Client: The target is a DUF1330 domain-containing protein from a Dehalococcoidia bacterium: MAAYVLAQGRVEDREKLNQYLAGAGATLAPHNAKVLAFTEDPEVVEGEVPNNRFVLIEFPDVEMARAWYNSDGYAAVRGLRIESTPGTLVILEGMG

The starting nanobody, numbered sequentially, is: EVKLVESGGGLVQPGGSLRLSCAASGSDSNLAIMGWYRQTPGKQRDLVADIMYKGSAYYGDSVKGRFTISRDNTKNTVYLQMNSLKPEDTAVYYCYGLTHGLLSYWGQGTQVTVSS

Here is the predicted structure of the unmutated complex.
Amino acid sequence: MAAYVLAQGRVEDREKLNQYLAGAGATLAPHNAKVLAFTEDPEVVEGEVPNNRFVLIEFPDVEMARAWYNSDGYAAVRGLRIESTPGTLVILEGMG
Amino acid sequence: EVKLVESGGGLVQPGGSLRLSCAASGSDSNLAIMGWYRQTPGKQRDLVADIMYKGSAYYGDSVKGRFTISRDNTKNTVYLQMNSLKPEDTAVYYCYGLTHGLLSYWGQGTQVTVSS
């Protein structure tokens, strides 16, 4: 059953975020991830949204999403995301 | 795969202008982010400017007001207009691209030298 990582945050340090981006994408392929959406300028249809950066990533299942998050490759760079772009990262199990 | 090819570097006097171009080609050349970094010997690469596919741009503090980044999505090309150049702007300038799949690519670099 597919799983989805939804990451969102407010970009506060562009240079550090770009350091993260230089290394983070390569961590996805070993976990069969597929980037479904990525924006730094979301269309707000209703409500107030404090975050300006959104990423939606599909994984084969929840276990693979967890393995990615805790992988050595992602661990090496994830601090850069947390420090540069405070927000949330959640795993959503799909409804198969 | 994405290939980034820079052009427009060179030697210029202080106060002068240069325009850098970087064209993306390949199977995923419709990049989510394009931009420019620069590096002087012995230092880490610094962000000069970058620009989202939809045109939202960011500038490093040292170039804000003097440099303008733009992109032409029909040509998959990013431009950096550098005005009021200073000796401190002397560096190798690297084109940077991020795909919508979040993979990073770099150009070979082009030298900009600001010298009287």

Consultant: All structures and outcomes here are computed predictions, untested by experiment.

Client: Binder S104, in CDR3, touches target A22 and hydrogen-bonds to the backbone of target L21. What verdict would you give S104M?

Consultant: Favourable; predicted binding goes up, and this becomes the reference. Methionine gives up that bond but lies against both L21 and A22, while binder Y96 gains a hydrogen bond to target N18. A longer, nonpolar side chain probably covers this helix better.

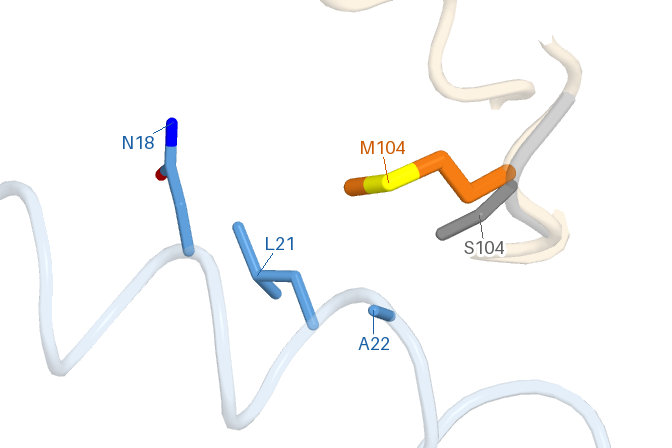
S104M beside target N18, L21 and A22, with the old side chain gray, the new one orange and target residues blue. Dashes in these pictures mark polar contacts in a single prediction; the text follows the consensus of the predictions, so the two can differ.

Client: Binder I33, in CDR1, rests on target F38, and Y58, in CDR2, on target R14. What happens with I33P plus Y58M?

Consultant: Predicted binding drops sharply, and the binder has no reliable placement. Proline may distort the backbone, or R14 may miss the aromatic ring; this step cannot separate them.

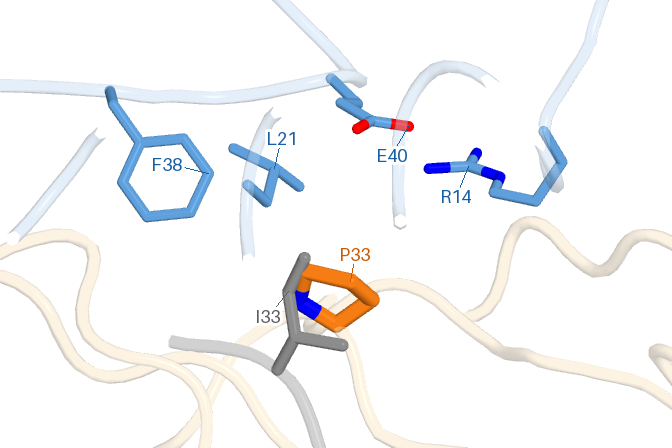
I33P with target R14, L21, F38 and E40.

Client: Binder A32, in CDR1, also meets target F38. Would A32E strengthen binding?

Consultant: No, predicted binding stays about the same. Glutamate still touches F38, perhaps through its carbon stem, but finds no charged partner. We keep alanine.

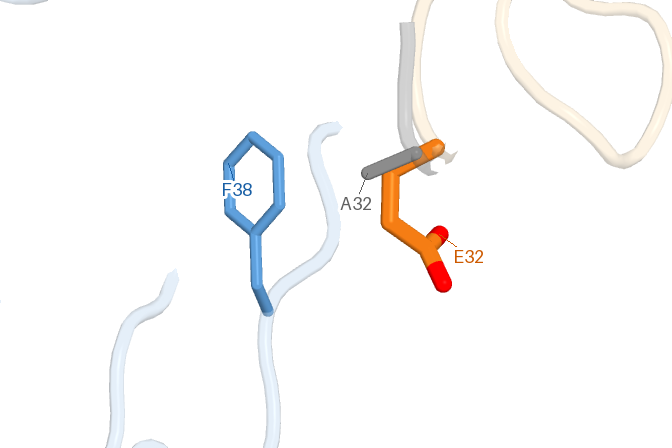
A32E beside target F38.

Client: Binder K54, in CDR2, has no consistent target contact. Your verdict on K54R?

Consultant: Neutral; modelled binding is flat. Arginine finds no lasting partner either and keeps the same charge, so lysine stays.

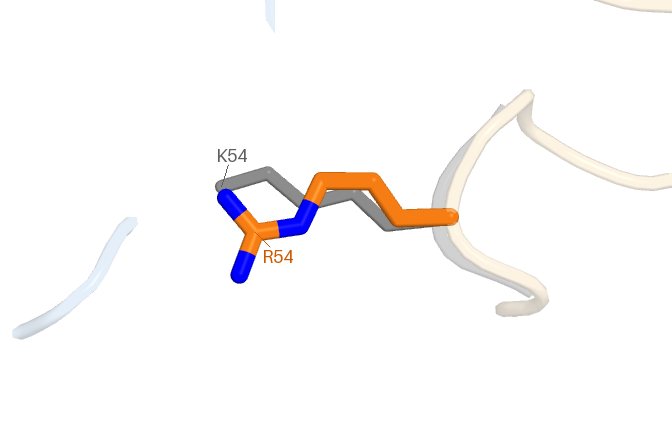
K54R, with no target residue close enough to draw.

Client: Binder G101, in CDR3, grazes target L28 and V35. What happens in the G101L variant?

Consultant: Binding likely goes down. Leucine only brushes those residues and target G25. It may restrict the loop's shape without burying enough surface to compensate.

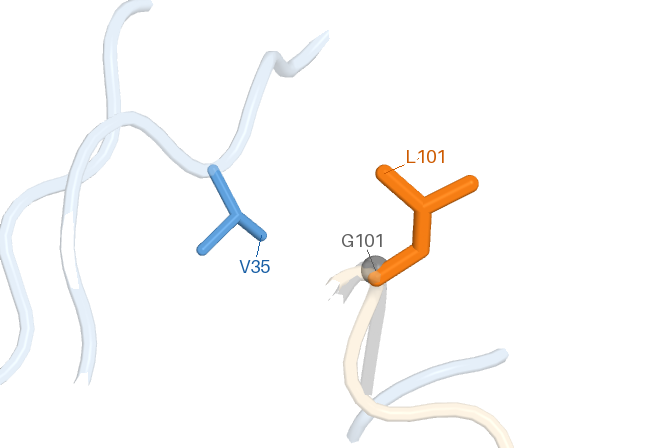
G101L near target V35.

Client: Binder L98, in CDR3, sits against target L21 and F38. Would L98V together with G101N bind more strongly?

Consultant: No, predicted binding holds level, so neither is kept. The shorter valine loses F38 and scarcely reaches L21, while asparagine skims target G25, L28 and V35. Binder D50 loses its hydrogen bond to target N18, but binder M104 now touches N18 and the backbone of binder L47 bonds to target E15. These shifts may cancel.

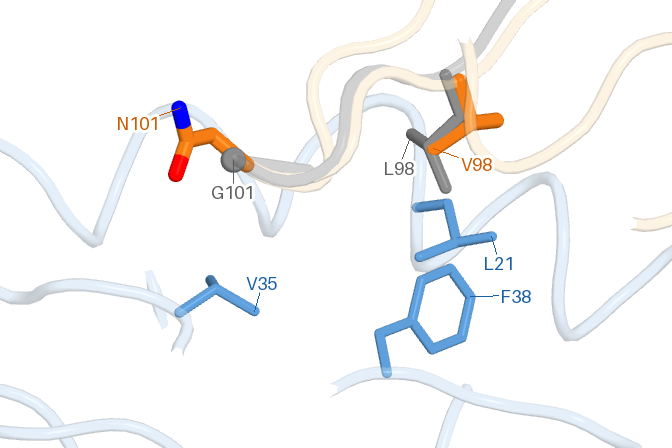
G101N and L98V with target L21, V35 and F38.

Client: In CDR3, L102 contacts target V35 and F38, and L103 covers target G25 and A26. How do you judge L102H with L103Q?

Consultant: Unfavourable; predicted binding falls. Histidine keeps both contacts, but glutamine loses A26 and hardly meets G25. Polar groups probably suit this nonpolar surface poorly, though either change could be responsible.

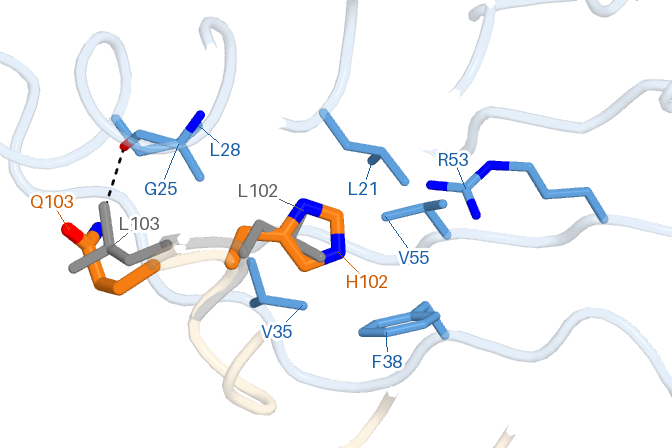
L102H and L103Q among target residues including G25, V35 and F38.

Client: What happens with Y58W and L103W, at the binder positions facing target R14 and the G25–A26 patch?

Consultant: Binding likely stays put. Each tryptophan keeps its predecessor's partners, so the larger rings seem to fit without a net gain. The reference still carries only S104M.

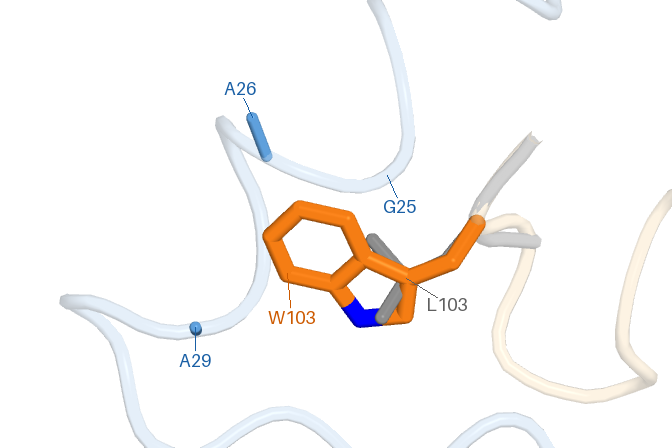
L103W beside target G25, A26 and A29.

Client: Would Y58Q, replacing the ring against target R14, strengthen binding?

Consultant: No, it is predicted to weaken. Glutamine still touches R14, and binder Y37 settles against target N18, but the L47–E15 contact and D50–N18 bond disappear. An aromatic face probably supports arginine's flat, charged end better.

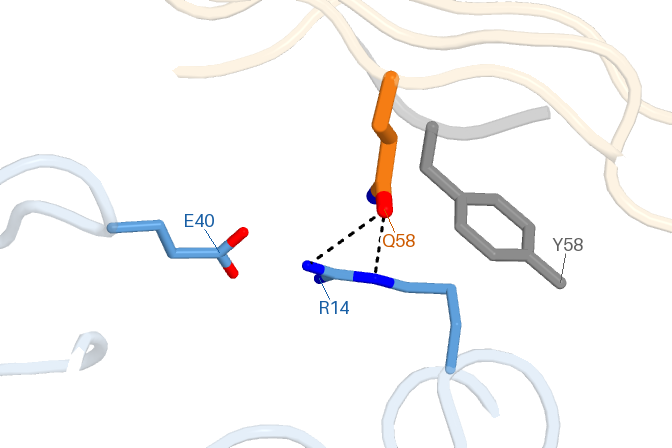
Y58Q with target R14 and E40.

Client: Binder M104 lies on target L21 and A22. Your verdict on M104I?

Consultant: Unfavourable; computed binding declines. Isoleucine touches the same residues, so contacts alone don't explain it. Methionine's flexible, unbranched chain may fit the helix more closely.

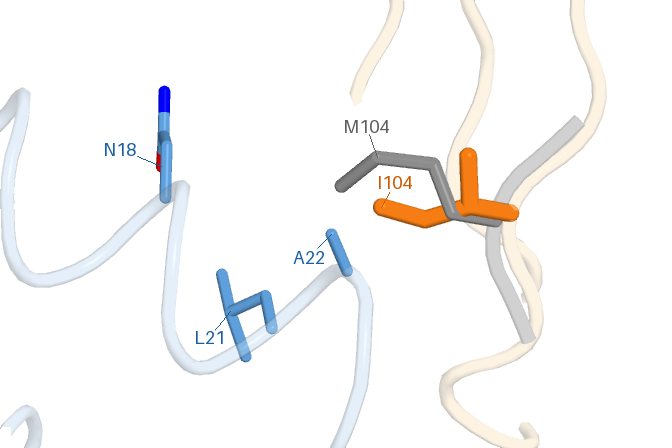
M104I with target N18, L21 and A22.

Client: Binder Y96, at the base of CDR3, hydrogen-bonds to target N18. What happens with Y96R?

Consultant: Binding likely changes little, and tyrosine stays. Arginine only grazes N18, binder L47 leaves target E15, and binder D50 loses both its salt bridge to target R14 and its bond to N18. Why these losses cost so little is unclear.

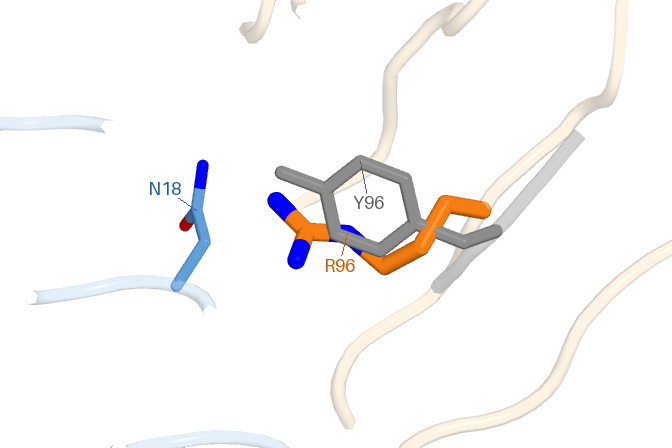
Y96R beside target N18.

Client: Binder S56, in CDR2, touches target D41, and L98 meets target L21 and F38. Would S56R plus L98F bind more strongly?

Consultant: No, predicted binding weakens. Arginine keeps D41 and adds a hydrogen bond to the backbone of target E40. However, phenylalanine loses F38, and binder M104 loses L21. The ring may crowd this region, though its effect isn't isolated.

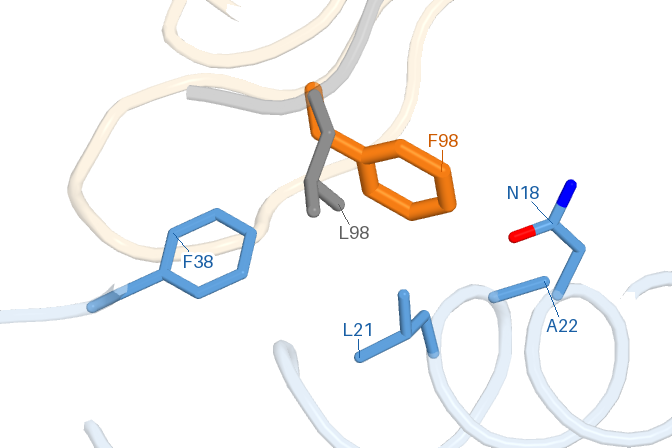
L98F with target N18, L21, A22 and F38.

Client: Binder I33 leans on target F38, and Y58 on target R14. What verdict would you give I33M with Y58W?

Consultant: Strongly favourable; predicted binding rises greatly, and this becomes the reference. Methionine leaves F38 and lightly touches target R14 and L21, while tryptophan stays on R14. In the binder's framework, R45 gains a salt bridge to target E15 and a hydrogen bond to target N18, and L47 reaches N18 too. Binder D50 and Y96 lose their N18 bonds. The binder seems to settle differently, bringing its framework into fuller use.

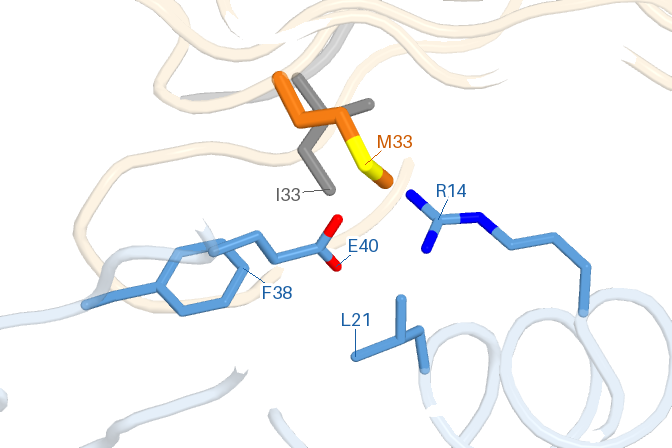
I33M with target R14, L21, F38 and E40.

Client: Binder M33 now skims target R14 and L21, while K54 still lacks a steady partner. What happens with M33I plus K54R?

Consultant: Binding likely goes down. Isoleucine returns to target F38 and the Y96–N18 bond reappears, but binder R45 loses E15 and N18, which may outweigh relieving a like-charge approach between binder D50 and target E40. R54 remains unengaged, so I suspect position 33.

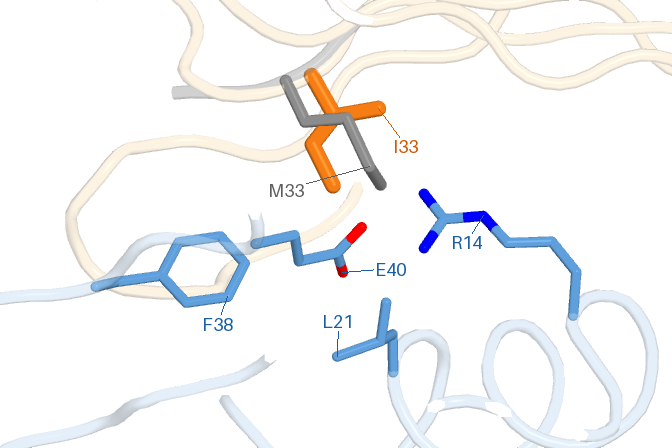
M33I with target R14, L21, F38 and E40.

Client: Binder L98 contacts target L21 and F38, and G101 brushes target G25, L28 and V35. Would L98F with G101A strengthen binding?

Consultant: No, it is predicted to weaken greatly. Alanine keeps glycine's light contacts, while phenylalanine trades F38 for target A22. Binder D50 and Y96 regain target N18, but R45 loses both partners, L47 leaves N18, and binder D46 approaches the like-charged target E15. Added bulk may shift the whole binder, though either change could contribute.

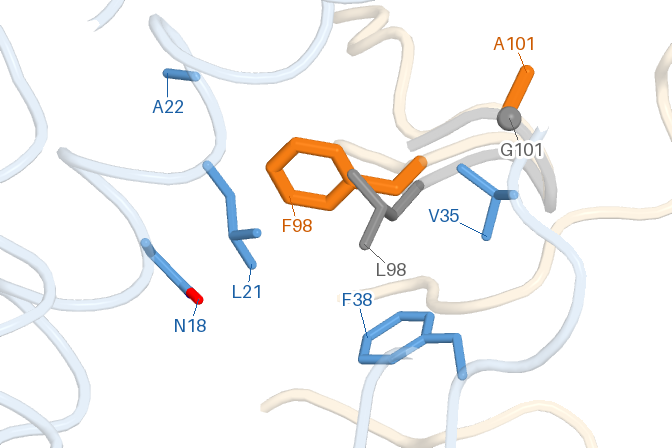
L98F and G101A with target N18, L21, A22, V35 and F38.

Client: How do you judge M33I alone, replacing the methionine near target R14 and L21?

Consultant: Unfavourable; predicted binding drops. Isoleucine again meets target F38, and binder R45 again loses E15 and N18. This isolates position 33: with W58 present, methionine matters despite its slight contacts, probably by permitting the arrangement that engages R45.

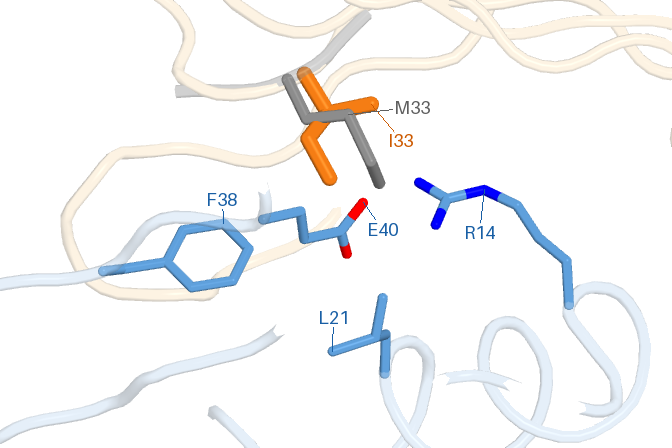
M33I alongside target R14, L21, F38 and E40.

Client: Binder M52, in CDR2, spans target F38, T39 and E40, and W58 lies against target R14. What happens with M52V plus W58Y?

Consultant: Binding likely falls steeply. Tyrosine keeps R14, but valine reaches only E40. Target N18 goes back to binder D50 and Y96, losing R45 and L47, and the R45–E15 bridge breaks. Both smaller side chains may give less support, but their shares are unknown.

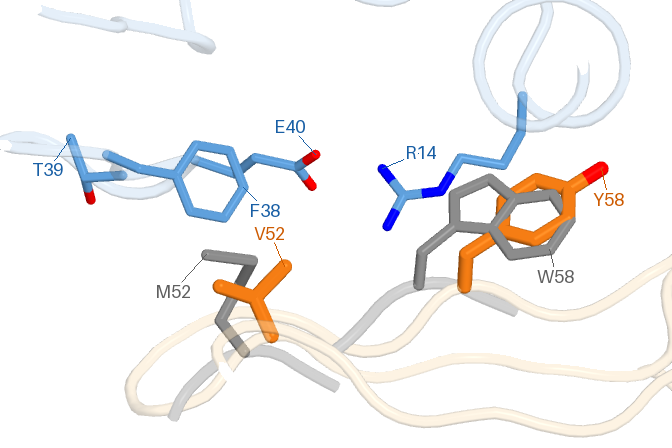
M52V and W58Y with target R14, F38, T39 and E40.

Client: Which design comes out best?

Consultant: The one carrying I33M, Y58W and S104M, predicted to bind far better than the start, with a confidently modelled interface: EVKLVESGGGLVQPGGSLRLSCAASGSDSNLAMMGWYRQTPGKQRDLVADIMYKGSAWYGDSVKGRFTISRDNTKNTVYLQMNSLKPEDTAVYYCYGLTHGLLMYWGQGTQVTVSS

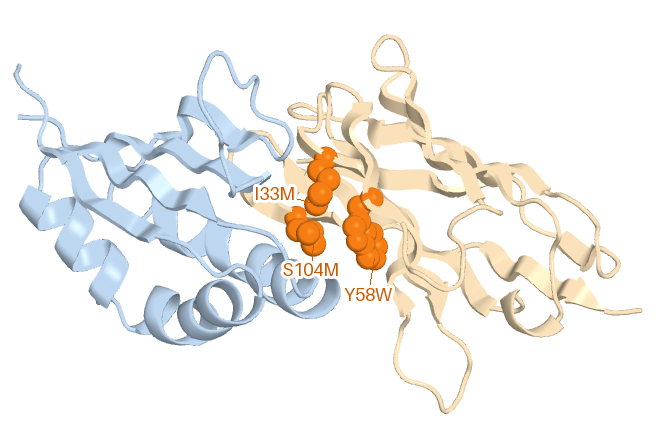
The final complex, target pale blue and binder pale orange, with side chains that differ from the start as orange spheres.

Client: What does this target want from a binder?

Consultant: The predictions favour nonpolar cover from CDR3: binder L98 on target L21 and F38, L102 on V35 and F38, L103 on G25 and A26, and a flexible methionine at 104 on L21 and A22. In CDR2, they favour an aromatic ring at 58 against target R14, which also pairs with binder D50, and apparently methionine's reach at 52 across target F38 to E40. Methionine at 33, alongside W58, seems to let framework R45 engage target E15 and N18.

They argue against leucine at 101, isoleucine at 104, glutamine at 58 and restoring isoleucine at 33. Proline at 33, phenylalanine at 98, valine at 52 and polar residues at 102 and 103 are also suspect, though seen only in paired changes.